# Nanobody variants against the MazG catalytic core

The target was NTP pyrophosphohydrolase MazG putative catalytic core domain-containing protein.

Target sequence: MPLTNQNVLGHEFLKGMYDDGYFPDHLVDKGKAILLRLCEEIEADAPADLEELYRLTHAATEEFNDLEEEFVNAGSELETAAREVIGEEFWFIATGYGFSNADPEELIATRNW

Starting nanobody, numbered sequentially along the chain: QGQLVESGGGLVQPGGSLRLSCADAGDTFSGPITAWYRQAPGKERELVARILYGGITDYADFVKGRFTISRDNAKSTLYLQMNSLKPEDTAMYYCARKESIFTPEYYWGQGTRVTVSA

Co-folded model of the target and the binder:
Amino acid sequence: MPLTNQNVLGHEFLKGMYDDGYFPDHLVDKGKAILLRLCEEIEADAPADLEELYRLTHAATEEFNDLEEEFVNAGSELETAAREVIGEEFWFIATGYGFSNADPEELIATRNW
Amino acid sequence: QGQLVESGGGLVQPGGSLRLSCADAGDTFSGPITAWYRQAPGKERELVARILYGGITDYADFVKGRFTISRDNAKSTLYLQMNSLKPEDTAMYYCARKESIFTPEYYWGQGTRVTVSA
Repeated sequence: MPLTNQNVLGHEFLKGMYDDGYFPDHLVDKGKAILLRLCEEIEADAPADLEELYRLTHAATEEFNDLEEEFVNAGSELETAAREVIGEEFWFIATGYGFSNADPEELIATRNW
Repeated sequence: QGQLVESGGGLVQPGGSLRLSCADAGDTFSGPITAWYRQAPGKERELVARILYGGITDYADFVKGRFTISRDNAKSTLYLQMNSLKPEDTAMYYCARKESIFTPEYYWGQGTRVTVSA
């Protein structure tokens, strides 16, 4: 589904993880897909406030929880460095859709990584 | 930790222009937020403009299109182009950055003084 938000179009999601050989590219691809689906859901649902936004970002975070098992099985982990990269992408999405007052910690509060 | 150093301040007449620069001597200017703040005498420090992760820019309402924030990553330098300056823009201007979106604290420069008067 094509995105319309000009802040998001052309953005290189998860570049820091793609650039790091520690993370297998095919698993980073799955992470990027989660983020793109989150953008599609935000455009479709048009959350009116932070509570509605957080429901969407928490659901996407739960998908990253599932994906983390695949990273571990491949000899990687989503702790520390990946947390910063993924967290920055969630914050980028929130701010790009007009939620510059979103709490970076709350966006990914349901993470287990 | 790097030290942020502002420059480009000075005395200018109303309607004039100045370009502020901020360099990070430690070359750590890659954080998710880089910003210009200002503080007039007797007032609290206030946001002027910031560049967010992904290049999104955010301006205070009082800017009203007069100032432009930009960043040159190759030179690790943050700029503030200030046009149509008014006496109320008189303040110390501070460069600031965050190392992580998850930390509450900014790193601050020493400031550069801008005075707008006839």

Every structure, and every verdict on whether a mutation helped or harmed binding, was computed rather than measured.

Round 1. The binder mutations Tyr53 to Asn and Gly54 to Tyr, both in CDR2, were checked in silico and looked like a downgrade. Tyr53 had rested against the target's His11, Glu88, Glu89, Trp91 and Phe92 and hydrogen-bonded to Glu89, while Gly54 had only grazed Phe92. The variant could not be placed reliably, which suggested that a ring one position along was no substitute for the original.

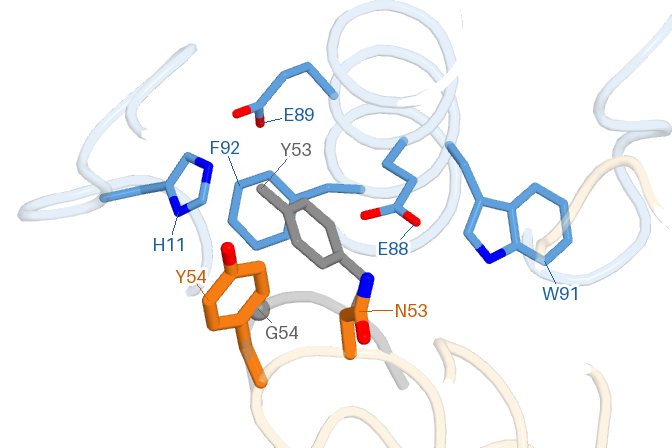
Tyr53 to Asn and Gly54 to Tyr, with old side chains gray, new ones orange, and target His11, Glu88, Glu89, Trp91 and Phe92 blue. The close-ups each come from a single predicted structure, whose polar contacts are dashed; the description keeps to bonds found in a majority of the models.

Round 2. Thr57 to Leu, in CDR2, was predicted to come out far ahead of the starting design, and the variant became the current lead. Neither residue made lasting contact with the target, so the contacts did not explain the gain. Replacing a polar, beta-branched side chain with leucine may have favored a useful loop shape.

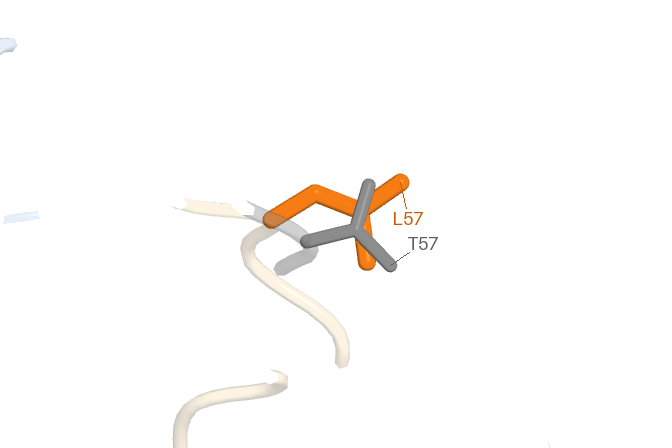
Thr57 to Leu, with no target residue near enough to draw.

Round 3. Judged against the current lead, Tyr53 to Pro in CDR2 with Ile101 to Val in CDR3 conferred greatly diminished predicted binding. Proline could supply neither tyrosine's aromatic surface nor its hydrogen bond to target Glu89, and valine shortened a side chain that had leaned on target Glu88, Trp91 and Pro104. No dependable complex emerged, and either loss could have contributed.

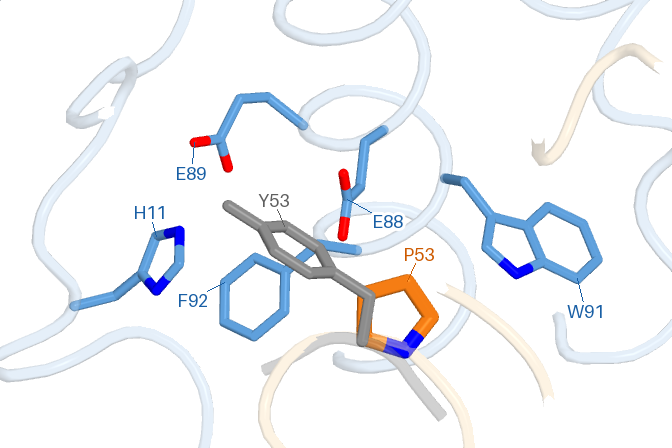
Tyr53 to Pro beside target His11, Glu88, Glu89, Trp91 and Phe92.

Round 4. Phe29 to Leu in CDR1, with Glu99 to Asp and Pro104 to Asp in the binder's CDR3, looked like an upgrade when checked in silico. None of these positions engaged the target steadily before or after, so any benefit was presumably indirect and could not be assigned to one mutation. All three were carried forward alongside Leu57.

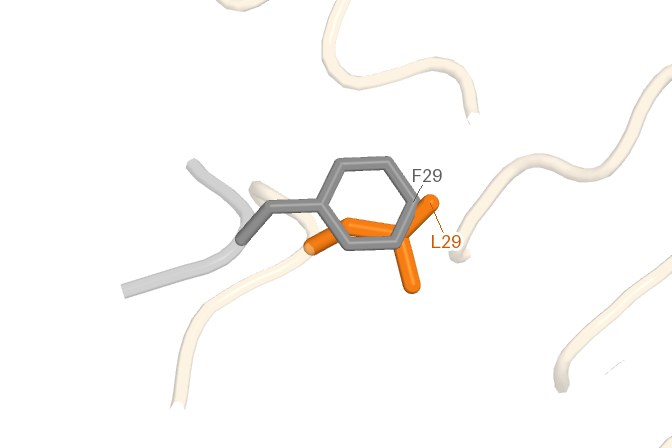
Phe29 to Leu, with no target residue within drawing range.

Round 5. If tested, the binder's Ser100 to Tyr and Ile101 to Arg were expected to fall far behind the current lead. In CDR3, the serine had hydrogen-bonded to target Glu84, and the isoleucine had fitted against target Glu88, Trp91 and Pro104. The variant found no convincing placement. Both replacements were bulkier, and arginine brought charge to a partly nonpolar patch, so crowding or poor chemical fit was plausible.

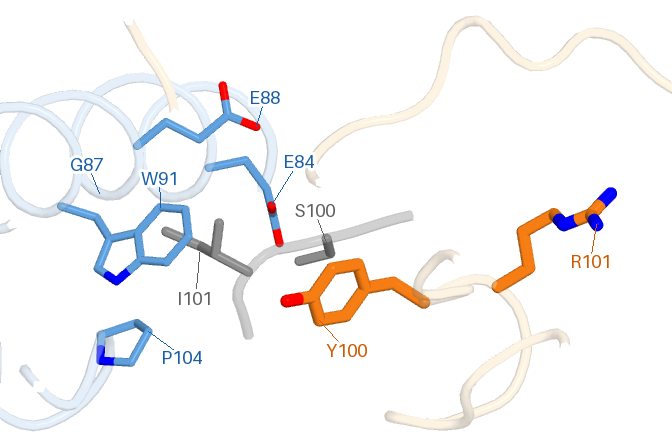
Ser100 to Tyr and Ile101 to Arg, laid onto the earlier pose, with target Glu84, Glu88, Trp91 and Pro104.

Round 6. Compared with the current lead, Tyr53 to Asn alone sharply reduced predicted binding and left no trustworthy bound structure. This round isolated the tyrosine. Asparagine can form hydrogen bonds, but it was probably too short and polar to replace a ring that had spanned target His11, Glu88, Trp91 and Phe92 while bonding to Glu89.

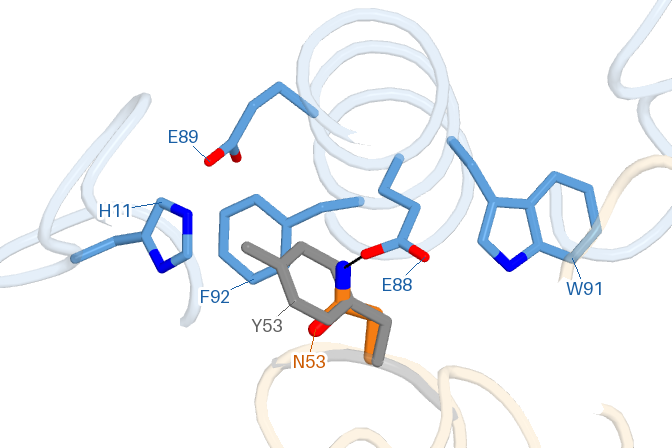
Tyr53 to Asn among target His11, Glu88, Glu89, Trp91 and Phe92.

Round 7. The binder mutations Tyr53 to Phe, Ser100 to Gly and Phe102 to Tyr were modelled together and looked like a large downgrade. The first two removed the hydroxyls available to target Glu89 and Glu84. The third added one to a CDR3 ring that had nestled among target Glu84, Gly87, Pro104, Glu105 and Ile108. The variant's position was uncertain, and the effects of these seemingly mild changes could not be separated.

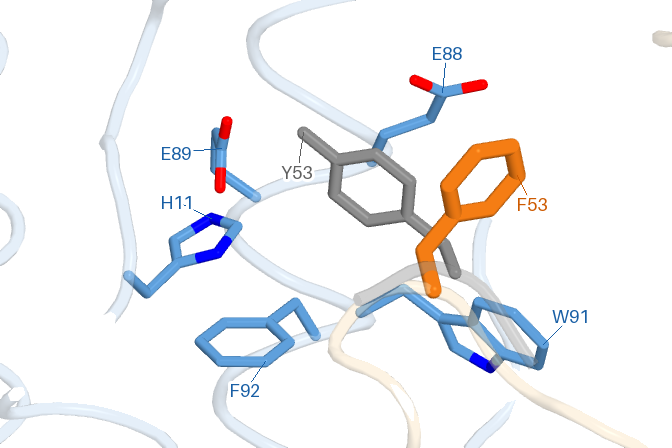
Tyr53 to Phe, laid onto the earlier pose, near target His11, Glu89, Trp91 and Phe92.

Round 8. Gly54 to Met and Asp58 to Ser, in CDR2, were predicted to finish far behind the current lead. Gly54 had only brushed target Phe92, and Asp58 target Ser100, yet the variant had no reliable binding mode. Such faint contacts explained little. Glycine permits backbone angles that other residues disfavor, so the loop may have needed it to turn.

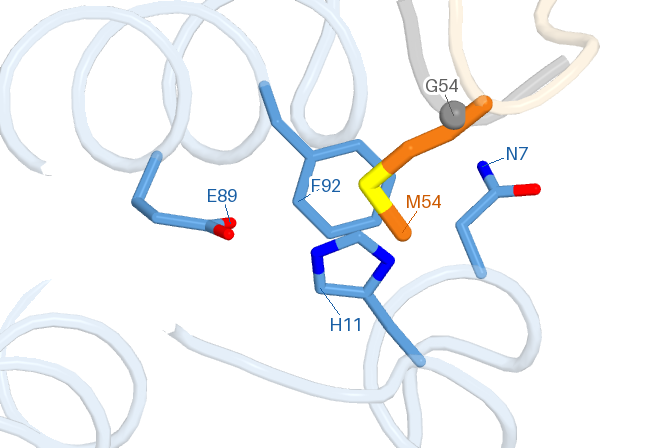
Gly54 to Met, laid onto the earlier pose, with target Asn7, His11, Glu89 and Phe92.

Round 9. Against the current lead, Gly54 to Leu, Ile56 to His and Phe102 to Arg gave much weaker computed binding, in a different orientation. Leu54 now met target His11, Glu88, Glu89 and Phe92. Ile56 had covered target Asn7, Phe92, Thr95 and Gly96, whereas His56 lay against Trp91 and hydrogen-bonded to Glu88. Arg102 left the phenylalanine's site for target Tyr22 and a salt bridge with Asp20. These new contacts apparently did not repay the loss of the original fit.

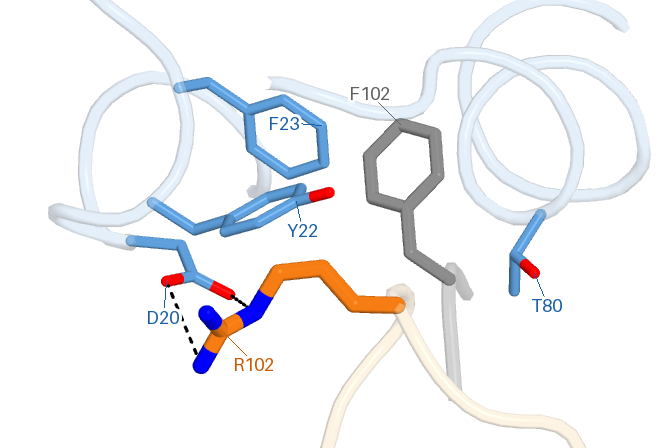
Phe102 to Arg, with the old binder laid onto the new pose, near target Asp20, Tyr22, Phe23 and Thr80.

Round 10. Checked in silico, Ile101 to Trp looked like a severe downgrade, with no credible placement on the target. Isoleucine had occupied the space by target Glu88, Trp91 and Pro104. Tryptophan is also hydrophobic but much larger, which suggested that size and shape limited what this CDR3 position could accept.

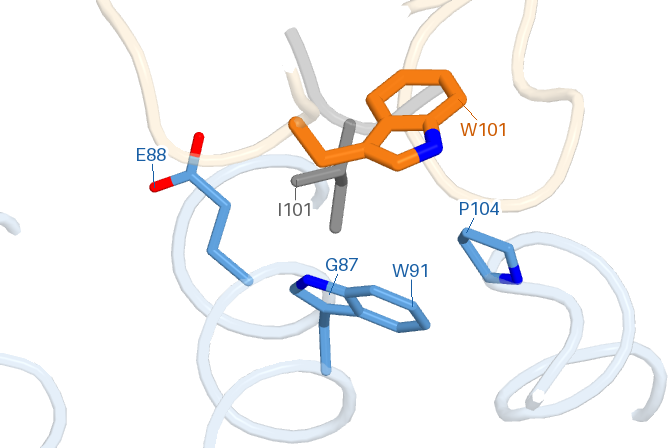
Ile101 to Trp beside target Gly87, Glu88, Trp91 and Pro104.

Round 11. Ser30 to Asp in CDR1 with Lys98 to Asn in CDR3 was expected to come out ahead of the current lead, and both mutations were kept. Neither position held a persistent target contact in either form, leaving the gain unexplained at the interface. Together they made the binder more negative and may have altered how its loops settled.

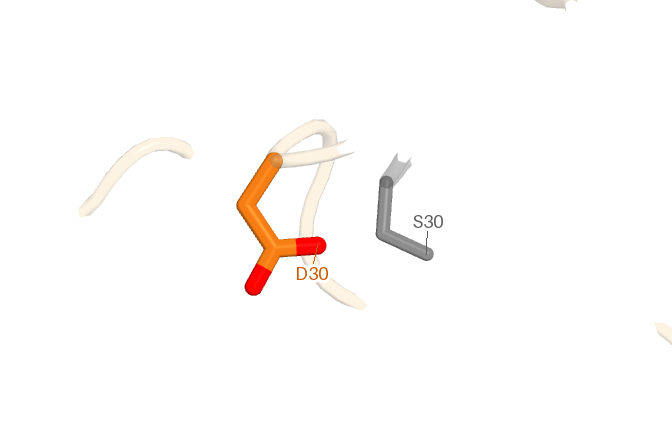
Ser30 to Asp, with no target residue close enough to show.

Round 12. Judged against the new lead, Leu52 to Tyr, Asp58 to Glu and Phe102 to Leu conferred far poorer predicted binding, with no well-defined complex. In CDR2, Leu52 had sat on target Trp91 and Thr95, and Asp58 had skimmed target Ser100. Tyrosine may have crowded the first site, or Leu102 may have underfilled the ring's place by target Pro104 and Ile108.

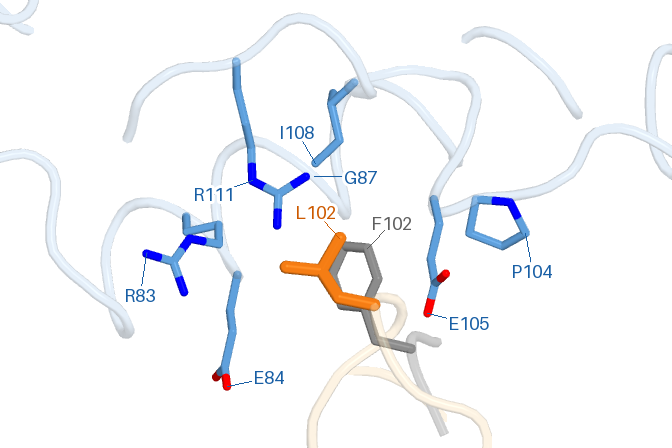
Phe102 to Leu amid target Glu84, Gly87, Pro104, Glu105 and Ile108.

Round 13. Ile56 to Asn, in CDR2, looked like a downgrade in the calculations. Isoleucine had lain across target Asn7, Phe92, Thr95 and Gly96. Asparagine hydrogen-bonded to Asn7, Thr95 and the backbone of Phe92, but kept close packing only with Phe92. Polar groups must give up water to form such bonds, which may be why nonpolar coverage served better here.

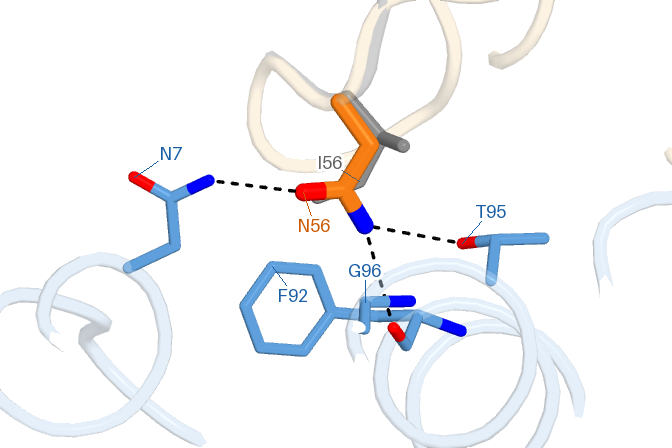
Ile56 to Asn with target Asn7, Phe92, Thr95 and Gly96.

Round 14. If tested, Gly54 to Asn, Ile56 to Phe and Asp58 to Phe were expected to trail the current lead by a wide margin. Of these CDR2 residues, only Ile56 had made substantial contact, around target Phe92 and Thr95. The variant did not settle into a clear position, perhaps because the added rings were too bulky or the loop had lost its glycine.

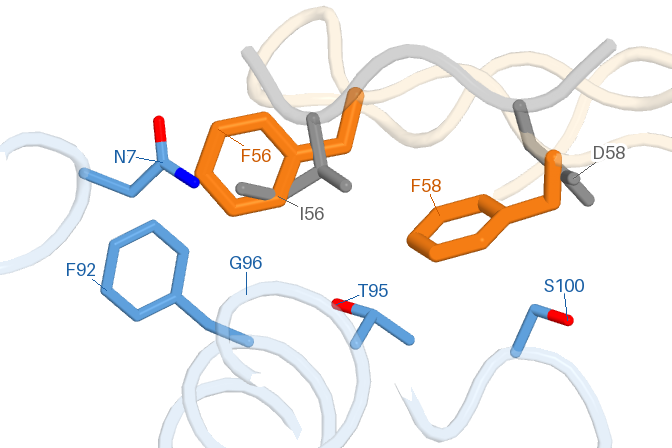
Ile56 to Phe and Asp58 to Phe near target Asn7, Phe92, Thr95, Gly96 and Ser100.

Round 15. Relative to the current lead, Ile33 to Glu in CDR1 with Tyr53 to His greatly weakened modelled binding. Ile33 had pressed against target Trp91, which the charged glutamate scarcely reached. His53 retained target Glu88 and Phe92 but lost His11, Trp91 and Glu89, including the hydrogen bond. Both mutations thus withdrew contact from Trp91, and either could have been costly.

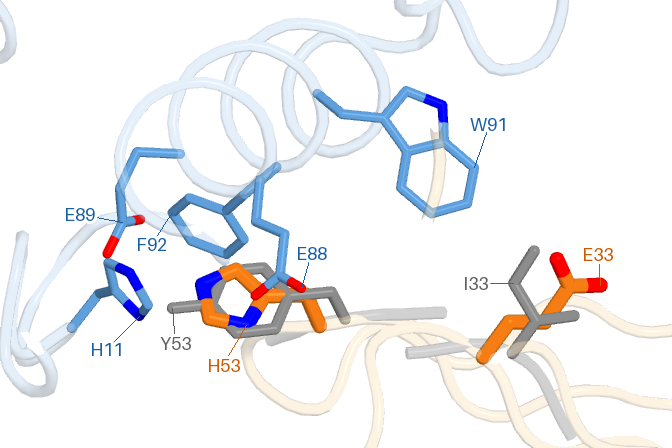
Tyr53 to His and Ile33 to Glu with target His11, Glu88, Glu89, Trp91 and Phe92.

Round 16. Pro32 to Met, in CDR1, was checked in silico and looked like a major downgrade. Proline had only lightly touched target Glu88 and Trp91, and methionine made no stable contact. Elsewhere, binder Tyr53 lost target His11 and Trp91, and binder Ile56 lost target Asn7. The rigid proline therefore seemed to help position the neighboring loop.

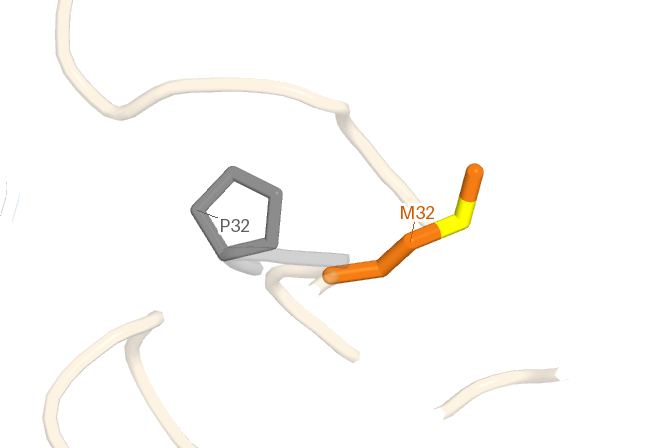
Pro32 to Met, with the old binder laid onto the new pose and no target residue near enough to draw.

Round 17. Pro32 to His with Gly54 to Phe was predicted to land far behind the current lead. Both original residues had made only glancing contacts, proline with target Glu88 and Trp91 and glycine with target His11 and Phe92. No reliable complex was obtained, plausibly because residues that shape the backbone had given way to large rings.

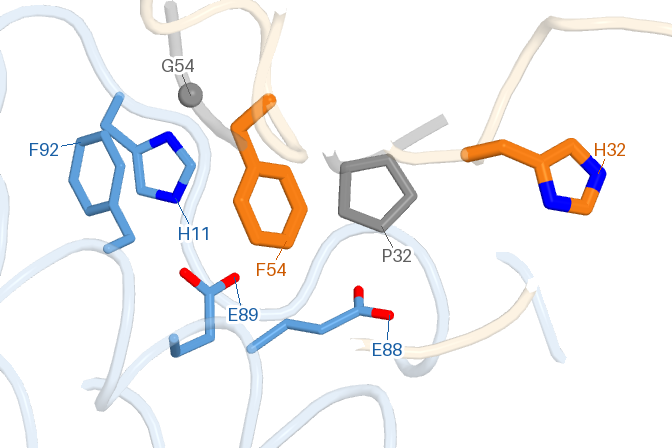
Gly54 to Phe and Pro32 to His near target His11, Glu88, Glu89 and Phe92.

Round 18. Set against the current lead, Asp30 to Asn with Tyr53 to Phe conferred diminished predicted binding. Phe53 kept all of tyrosine's packing partners but lacked the hydrogen bond to target Glu89, while binder position 30 still made no regular contact. The missing hydroxyl was the visible explanation, although the lost charge in CDR1 could also have mattered.

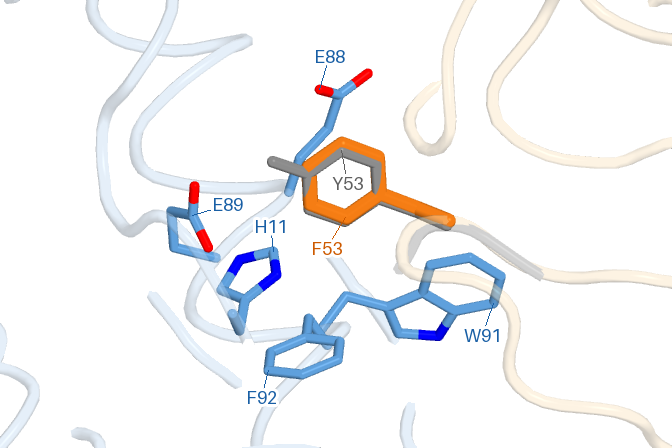
Tyr53 to Phe against target His11, Glu88, Glu89, Trp91 and Phe92.

Round 19. Modelled together, Pro32 to Leu and Ile56 to Leu looked like a steep downgrade. Leu32 lost proline's light contacts, Leu56 kept only target Phe92, and the binder shifted. Its Leu52 gained target Glu88 but lost Thr95, and its Tyr53 gained target Glu84 and Val85. Binder Ile33 left target Trp91, and binder Arg50 lost its hydrogen bond to the backbone of target Ser100. This fitted a positioning role for proline, though leucine's different branching at 56 may have contributed.

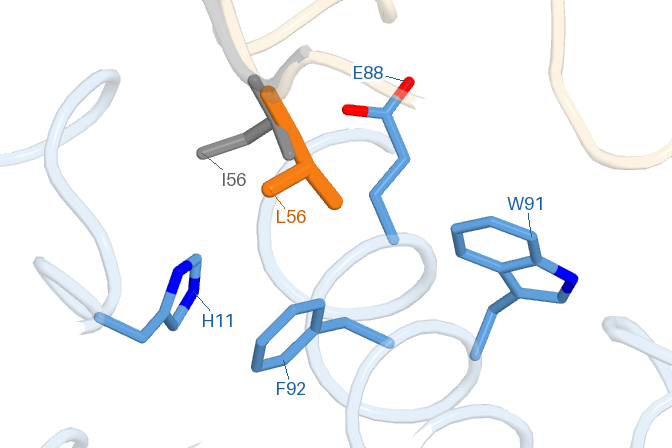
Ile56 to Leu, with the old binder laid onto the new pose, near target His11, Glu88, Trp91 and Phe92.

The best design overall was the lead from round 11, predicted to bind far better than the start. It carried Phe29 to Leu, Ser30 to Asp, Thr57 to Leu, Lys98 to Asn, Glu99 to Asp and Pro104 to Asp.

Final sequence: QGQLVESGGGLVQPGGSLRLSCADAGDTLDGPITAWYRQAPGKERELVARILYGGILDYADFVKGRFTISRDNAKSTLYLQMNSLKPEDTAMYYCARNDSIFTDEYYWGQGTRVTVSA

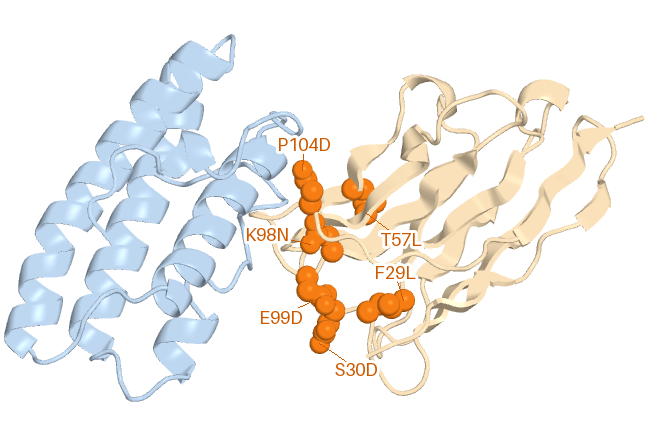
The whole final complex, with the target pale blue, the binder pale orange and side chains that differ from the start as orange spheres.

The predictions favored a binder that covered the target helix bearing Glu88, Trp91 and Phe92 with well-sized nonpolar and aromatic side chains. Binder position 53 was best as tyrosine, offering a broad ring and a hydroxyl for target Glu89. Isoleucine was preferred to polar asparagine at 56 and to bulky tryptophan at 101. The binder's aliphatic Ile33 and Leu52, aromatic Phe102 and hydrogen-bonding Arg50 completed the interface, though none was mutated alone. Its Pro32 and probably Gly54 were worth keeping for loop shape.

The predicted gains all came from loop positions without steady target contact, most clearly Leu57. The predictions therefore favored preserving the contact residues and varying their surroundings, while avoiding extra bulk or charge at the packed positions and any trade of nonpolar coverage for hydrogen bonds.